# Shaping a minibinder for hypoxanthine phosphoribosyltransferase

The target is hypoxanthine phosphoribosyltransferase from Chloroflexota, an enzyme of purine salvage.

Target sequence: MNGDIERVLIDEGALAAKVKELAAQISDAYRGVDELVMVCILNGAFRFTADLEAHLSVPYNIDFMSLSSYPTASTKATGEVRVLLDVKNSLHGKHVLIVEDIIDTGYTLNYLYQMLGTKHPASLRSCVMVSKTEMREINIHPDWIGFHVPNEWLVGYGLDWHNRYRMLPYIGVLKPAVYSS

Its binding site combines a helix carrying F46, R47, T49, A50 and D51, strands carrying I62, F64, L84 and L85, and loops that include L42, N43, K88, Y165, R166 and M167. Facing it is a 70-residue minibinder with four strands and a helix.

Starting binder: MELIDAYIGRDAAGTLYLLIAFYDPDTGEVDVEIKRFDAAAGREVRASESDLDPAMRRKYRRLVRRHRRR

Predicted starting complex, target first:
Amino acid sequence: MNGDIERVLIDEGALAAKVKELAAQISDAYRGVDELVMVCILNGAFRFTADLEAHLSVPYNIDFMSLSSYPTASTKATGEVRVLLDVKNSLHGKHVLIVEDIIDTGYTLNYLYQMLGTKHPASLRSCVMVSKTEMREINIHPDWIGFHVPNEWLVGYGLDWHNRYRMLPYIGVLKPAVYSS
Amino acid sequence: MELIDAYIGRDAAGTLYLLIAFYDPDTGEVDVEIKRFDAAAGREVRASESDLDPAMRRKYRRLVRRHRRR
């Protein structure tokens, strides 16, 4: 185990099993739709998105978004969030699934619903790998949640701290000494 | 530099790649950053076009051509 990791929270086997479960549920929910577009929220969700698509049994496309900063109560009030990379294809009339690595307060997901809603999709839902459920500040509910997790600094499986640890095959809890110094 | 596109995919060996396209408005050039995810090393590894298998190299080149100054 990496020396900066306090403990493994969700091991590689549990992640793989959950991804298969979610992919089956998503495939069932979108059976028969003309076009499913997964919108991968970069960078953190790239690995989760890649693993989900490998197990989907319905036709799909992948598009991408990236934000300059994550929405907070402050940025919601000031409008300071910027879209650094927007989806490159029209979402009009398509079934859209937001794929995120983590939700805590809910402001990022709320911003994404508002912004992608203006693109007039036929449906707009979300799948998040992990939820810091106790940290919610607004009334918002992802359509699919992989794991409910404690409020710890999580890394691995796409989650990072300063672009480090993203490669770990598990989700681990980062030692406080790493991010508090 | 401006982020303008991305692609994720696995090569024939199953190696996961993230390709990120940047546009330089000063030169009109497109640069595609290649990130390879090496689970054995426990970190992402920057890669070059020469590290890509033929299928992934086609994706890389398509990103460059799509966003080349038009």
């Amino acid at each position: 185990m990496n020396g900066d990791i306090e403990r493994v929270l969700i091991d590689e086997g549990a992640l793989a099993a959950k991804v298969k479960e979610l992919a089956a549920q998503i495939s069932d929910a979108y059976r028969g739709v003309d076009e499913l577009v997964m919108v991968c929220i970069l960078n953190g969700a790239f690995r989760f998105t890649a693993d989900l698509e490998a197990h989907l049994s319905v036709p799909y496309n992948i598009d991408f978004m990236s934000l300059s900063s994550y929405p907070t109560a402050s940025t919601k009030a000031t409008g300071e969030v910027r879209v650094l990379l927007d989806v490159k294809n029209s979402l009009h009339g398509k079934h859209v699934l937001i794929v995120e690595d983590i939700i805590d307060t809910g402001y990022t997901l709320n911003y994404l619903y508002q912004m992608l809603g203006t693109k007039h999709p036929a449906s707009l839902r979300s799948c998040v790998m992990v939820s810091k459920t106790e940290m919610r500040e607004i009334n918002i509910h992802p359509d699919w949640i992989g794991f409910h997790v404690p409020n710890e600094w999580l890394v691995g499986y796409g989650l990072d701290w300063h672009n480090r640890y993203r490669m770990l095959p598990y989700i681990g809890v980062l030692k406080p000494a790493v991010y508090s110094s | 530099m401006e982020l303008i596109d991305a692609y994720i995919g696995r090569d024939a060996a199953g190696t996961l790649y993230l390709l990120i396209a940047f546009y330089d408005p000063d030169t009109g050039e497109v640069d595609v950053e290649i990130k390879r995810f090496d689970a054995a090393a426990g970190r992402e590894v920057r890669a070059s076009e020469s590290d890509l298998d033929p299928a992934m190299r086609r994706k890389y080149r398509r990103l460059v051509r799509r966003h080349r100054r038009r």

Each mutant is built on the best design so far, called the parent, and compared with it. All structures and effects here come from computation, not from experiment.

## 1. L3A and H67N

What happens when the first strand and the helix change together? Binder L3 rests against target L85, while binder H67 has no stable partner.

Result: The modelled interface improves greatly, and this mutant becomes the parent. A3 still meets L85, and N67 hydrogen-bonds to target K88. That lysine loses its salt bridge with binder D5, but also its closeness to the like-charged binder R66. The rearrangement around K88 may help, though neither mutation can be credited alone.

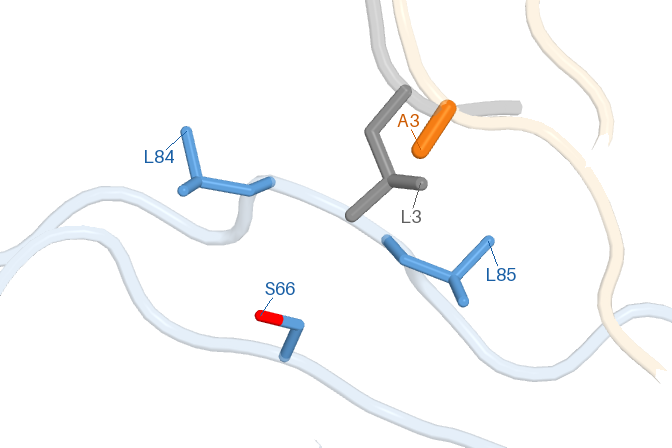
L3A beside target S66, L84 and L85, with the old side chain in gray, the new one in orange and target residues in blue, as in all close-ups. Here and below, any dashes link polar atoms that lie close in one sampled model; only those that persist from model to model count as bonds in the text.

## 2. I20V

Does one methyl group matter on the second strand? Binder I20 only grazes target N43.

Result: Predicted binding is essentially unchanged, so the parent stays. V20 makes no lasting contact, which suggests that the touch on N43 contributes little.

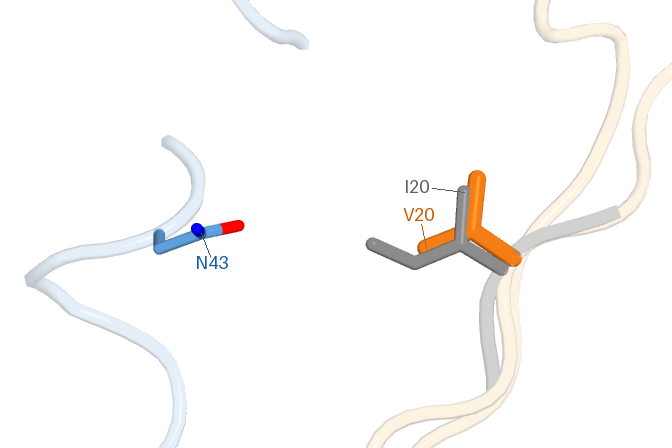
I20V near target N43.

## 3. D5G

What does removing a side chain from the first strand do? Binder D5 lies against target K88.

Result: The mutant is far inferior by the score, with no reliable binding arrangement. Glycine removes both the contact and a negative charge near the lysine, and its flexibility may also loosen the strand.

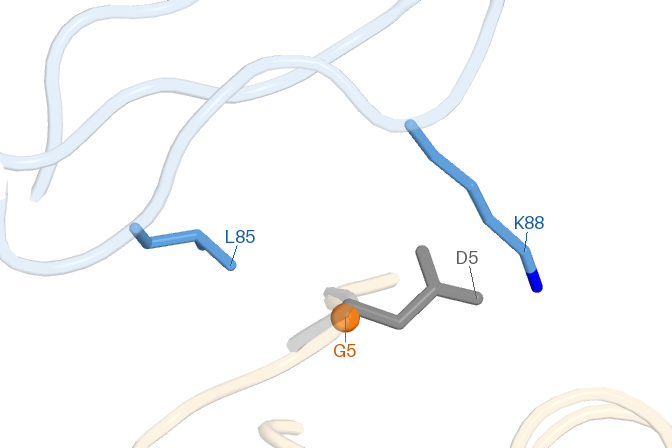
D5G with target L85 and K88.

## 4. I4M, L16E and N67E

How does the binder respond to a methionine and two glutamates? Its I4 brushes target L85 and K88, its L16 packs against target F46 and R47, and its N67 hydrogen-bonds to K88.

Result: The modelled interface deteriorates sharply, and the binder's placement becomes uncertain. Burying a charge against F46 is a plausible cause, even with R47 nearby, but the three effects cannot be separated.

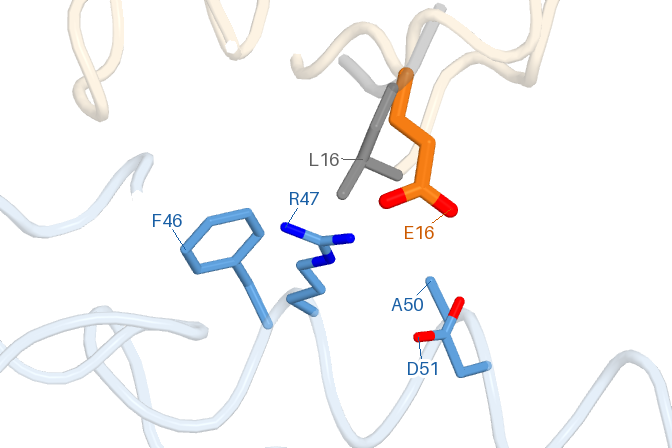
L16E overlaid on the parent's pose, with target F46, R47, A50 and D51.

## 5. L16W

How does tryptophan compare with leucine against the target helix? Binder L16 sits on target F46 and R47.

Result: This mutation is predicted to impair binding severely, leaving no convincing complex. Tryptophan is hydrophobic but probably too bulky. Together with the glutamate mutant, this suggests a spot suited to a medium-sized nonpolar side chain.

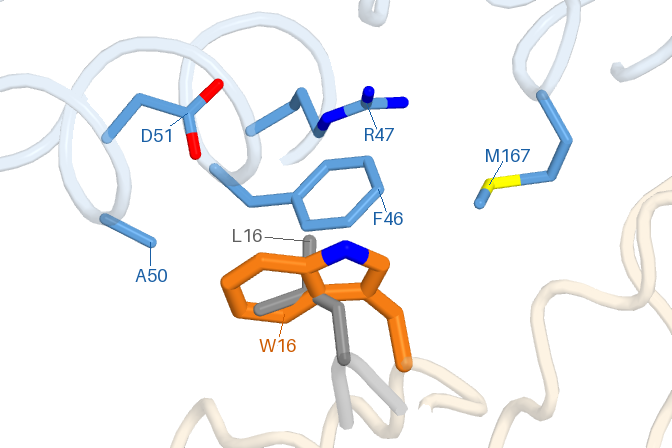
L16W among target F46, R47, A50, D51 and M167.

## 6. R10I and R43Q

What follows from replacing two arginines? Binder R10 forms a salt bridge with target D51 while lying near the like-charged target R47. Binder R43 just reaches target M167.

Result: The mutant is predicted to bind much more weakly and has no dependable pose. Isoleucine cannot pair with D51, which is the likelier problem, although R43Q may contribute.

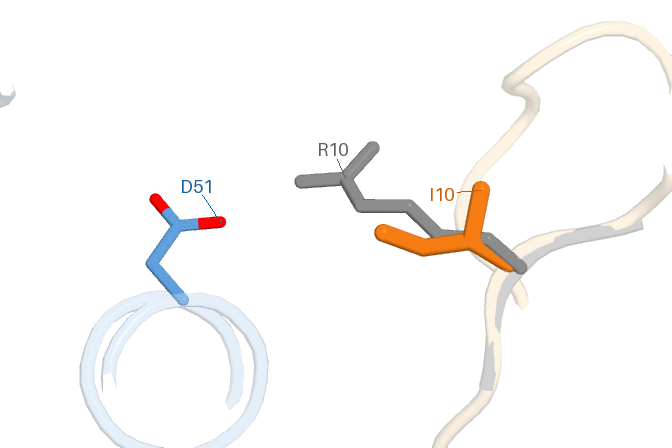
R10I superimposed on the parent's pose, beside target D51.

## 7. R10H

What does histidine do in arginine's place? This time only binder R10, the partner of target D51, changes.

Result: By the score, the mutant is much inferior, and the model cannot place it with confidence. Histidine is shorter and mostly uncharged at neutral pH, so it probably cannot sustain the salt bridge. That pairing appears to outweigh any repulsion from target R47.

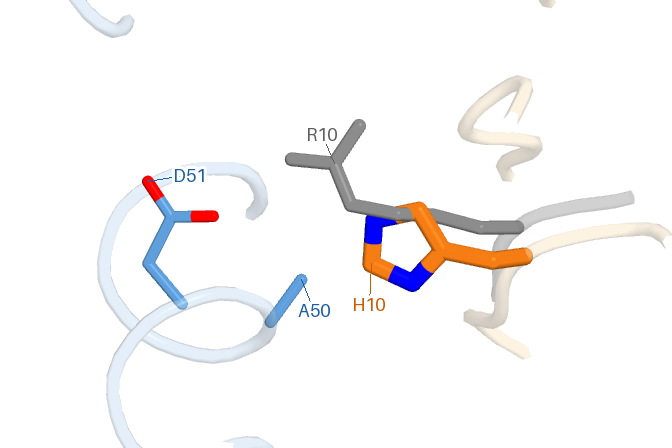
R10H with target A50 and D51.

## 8. I4L and F37Y

What is the effect of two conservative swaps? Binder I4 lightly touches target L85 and K88, and binder F37 leans on target F46.

Result: The modelled interface is about as good as before, and neither mutation is kept. L4 retains the same faint contacts, while Y37 reaches target R166 and M167 as well as F46. Touching more residues does not necessarily make a better design.

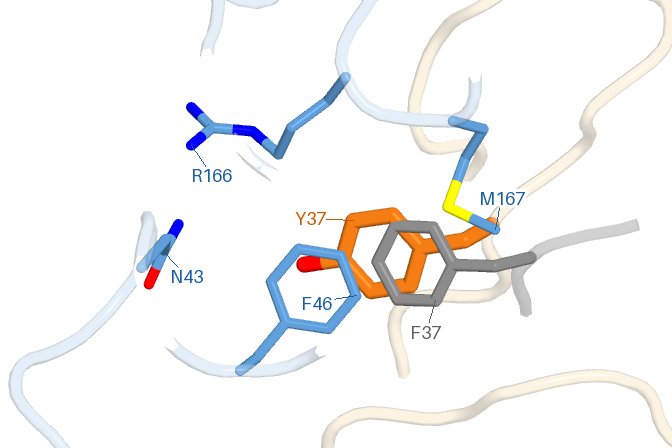
F37Y amid target N43, F46, R166 and M167.

## 9. I20E

How does a charge behave at the edge of the interface? Binder I20 makes only glancing contact with target N43.

Result: The mutation is predicted to impair binding. E20 still skims N43, but binder F37 shifts from target F46 to R47, and binder E2 picks up target L84. Since valine is tolerated here, the charge may be disturbing the binder's seating near the nonpolar target L42.

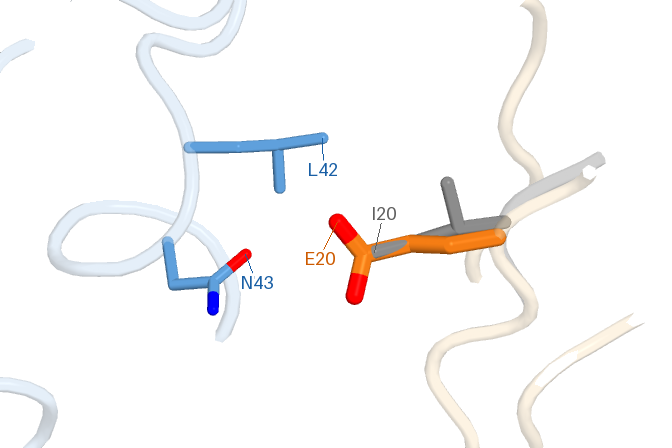
I20E next to target L42 and N43.

## 10. A3I

How does a branched side chain compare with alanine? Binder A3 contacts target L85.

Result: Predicted binding is weaker. I3 still packs against L85, and the backbone of binder I4 gains a hydrogen bond to target K88, so the contacts do not explain the decline. Branching close to the backbone may fit awkwardly here.

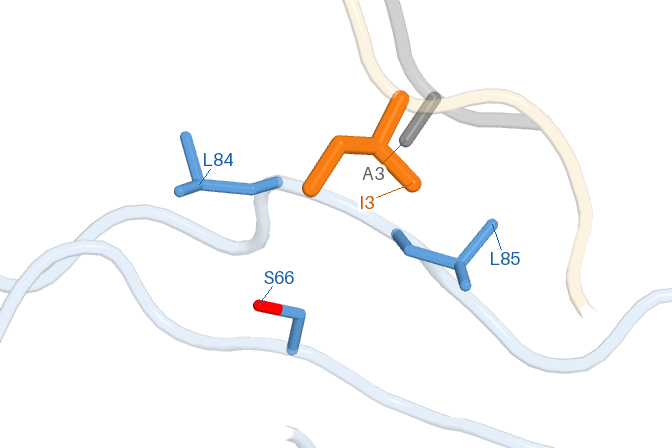
A3I with target S66, L84 and L85.

## 11. R10E and I20E

What happens with glutamates on both the first and second strands? Binder R10 pairs with target D51, and binder I20 is barely in reach of target N43.

Result: The modelled interface deteriorates drastically, with no trustworthy pose. I20E is already unfavorable alone, and R10E probably adds repulsion from D51. Every replacement of R10 tried points toward a need for a long, positive side chain.

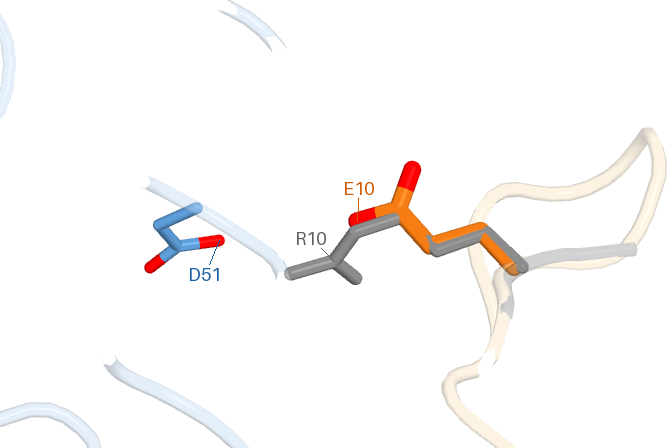
R10E laid over the parent's pose, beside target D51.

## 12. A3R

What does a long, charged side chain do at position 3? The parent's A3 sits against target L85.

Result: The mutant is level with the parent by the score and is not adopted. R3 packs along target L84 and L85 and hydrogen-bonds to target S66. Its flexible stem probably suits the leucines while its tip finds a polar partner, so size alone is no obstacle.

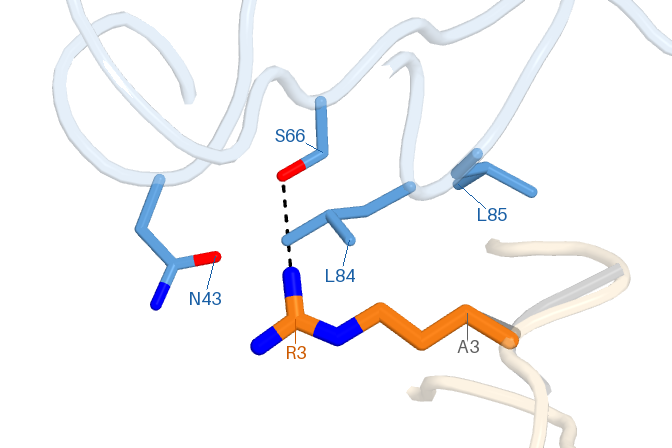
A3R among target N43, S66, L84 and L85.

## 13. A3D

And what about a short, negative one? Aspartate replaces binder A3, the neighbor of target L85.

Result: This mutant is predicted to bind far more weakly, and no clear docking emerges. Unlike arginine, aspartate would hold its charge close to the leucines, where losing water is costly. It is also a poor strand former.

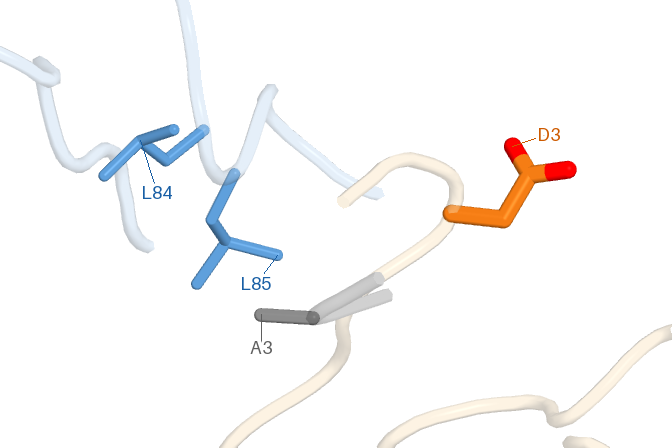
A3D modelled onto the parent's pose, with target L84 and L85.

## 14. I4V

Does trimming position 4 make a difference? Binder I4 has only light contact with target L85 and K88.

Result: The mutation is predicted to improve binding, giving a new parent. V4 makes the same marginal contacts, so they offer no explanation. A smaller residue that still favors a strand may simply settle more easily.

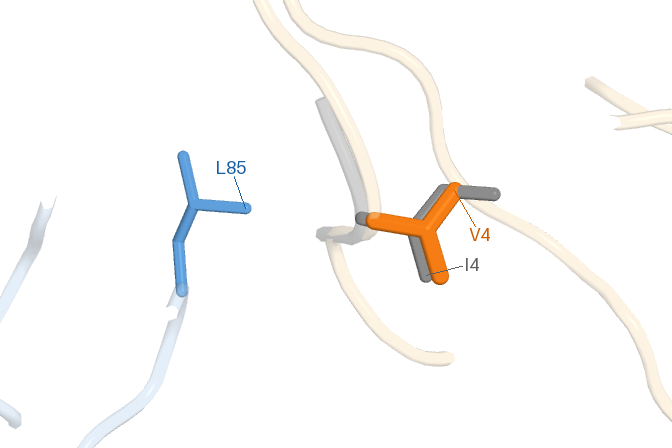
I4V near target L85.

## 15. K35V, F37A and R43A

What comes of shrinking three side chains on the third and fourth strands? Binder K35 grazes target N43. In this parent, binder F37 packs against target M167, which binder R43 also brushes.

Result: The modelled interface improves, and all three mutations are carried forward. V35 has no steady partner, A37 still packs on M167, and A43 still skims it. Elsewhere, binder G42 gains backbone-to-backbone hydrogen bonds with target Y165 and R166, and binder I8 reaches target F46. Less bulk, or less positive charge, may let the binder approach the loop more closely, but the gain belongs to the set.

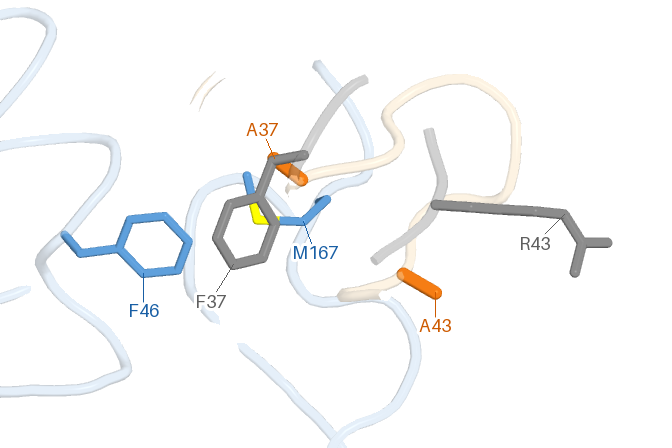
F37A and R43A with target F46 and M167.

## 16. F22Y

What does an added hydroxyl do away from the contact surface? Binder F22 has no consistent contact with the target.

Result: The mutant is predicted to bind more tightly and becomes the parent. Y22 makes no steady contact either, although binder A37 now packs against target F46. Any benefit is probably indirect, and the contacts leave its cause unclear.

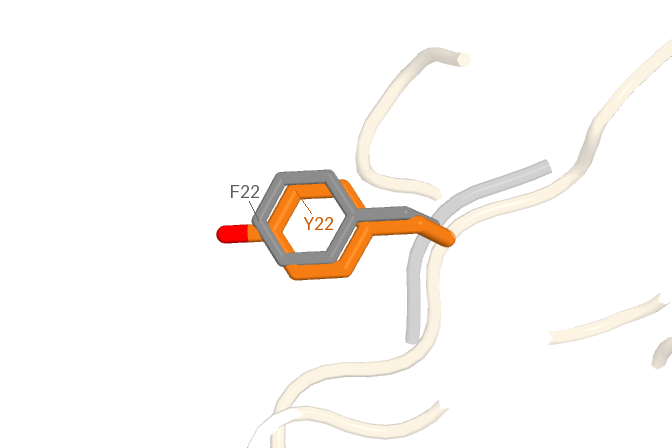
F22Y, with no target residue close enough to be drawn.

## What this target wants

The best design carries L3A, I4V, F22Y, K35V, F37A, R43A and H67N. It is far superior to the starting binder by the score, and its interface is predicted with confidence.

Final binder: MEAVDAYIGRDAAGTLYLLIAYYDPDTGEVDVEIVRADAAAGAEVRASESDLDPAMRRKYRRLVRRNRRR

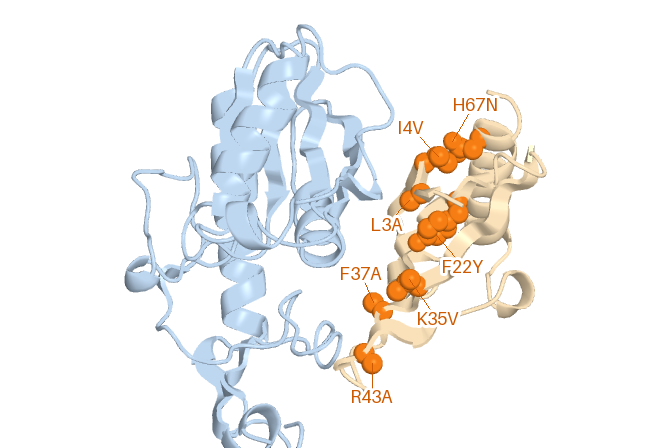
The final complex, with the target in pale blue, the binder in pale orange and side chains that differ from the start as orange spheres.

The predictions favor a nonpolar center of modest side chains. Binder I8, L16, L18 and A37 surround target F46, while A6 and I8 cover target F64. Of these, A6, I8 and L18 are never mutated, so their importance is inferred from contacts alone.

Around that center, the models favor arginine at binder position 10 for target D51, and aspartate at 5 with asparagine at 67 beside target K88. They also favor alanine at 3, where arginine is tolerated, valine at 4, a nonpolar residue at 20 and tyrosine at 22. Small side chains at 35, 37 and 43 do well as a group, accompanying backbone hydrogen bonds from binder G42 to target Y165, R166 and M167. Binder E44, also untested, adds a salt bridge to R166.

The predictions argue against replacing binder R10, and against glycine at 5, tryptophan at 16, glutamate at 20, and aspartate or isoleucine at 3. Glutamate at 16 is suspect too, though it appears only alongside other mutations.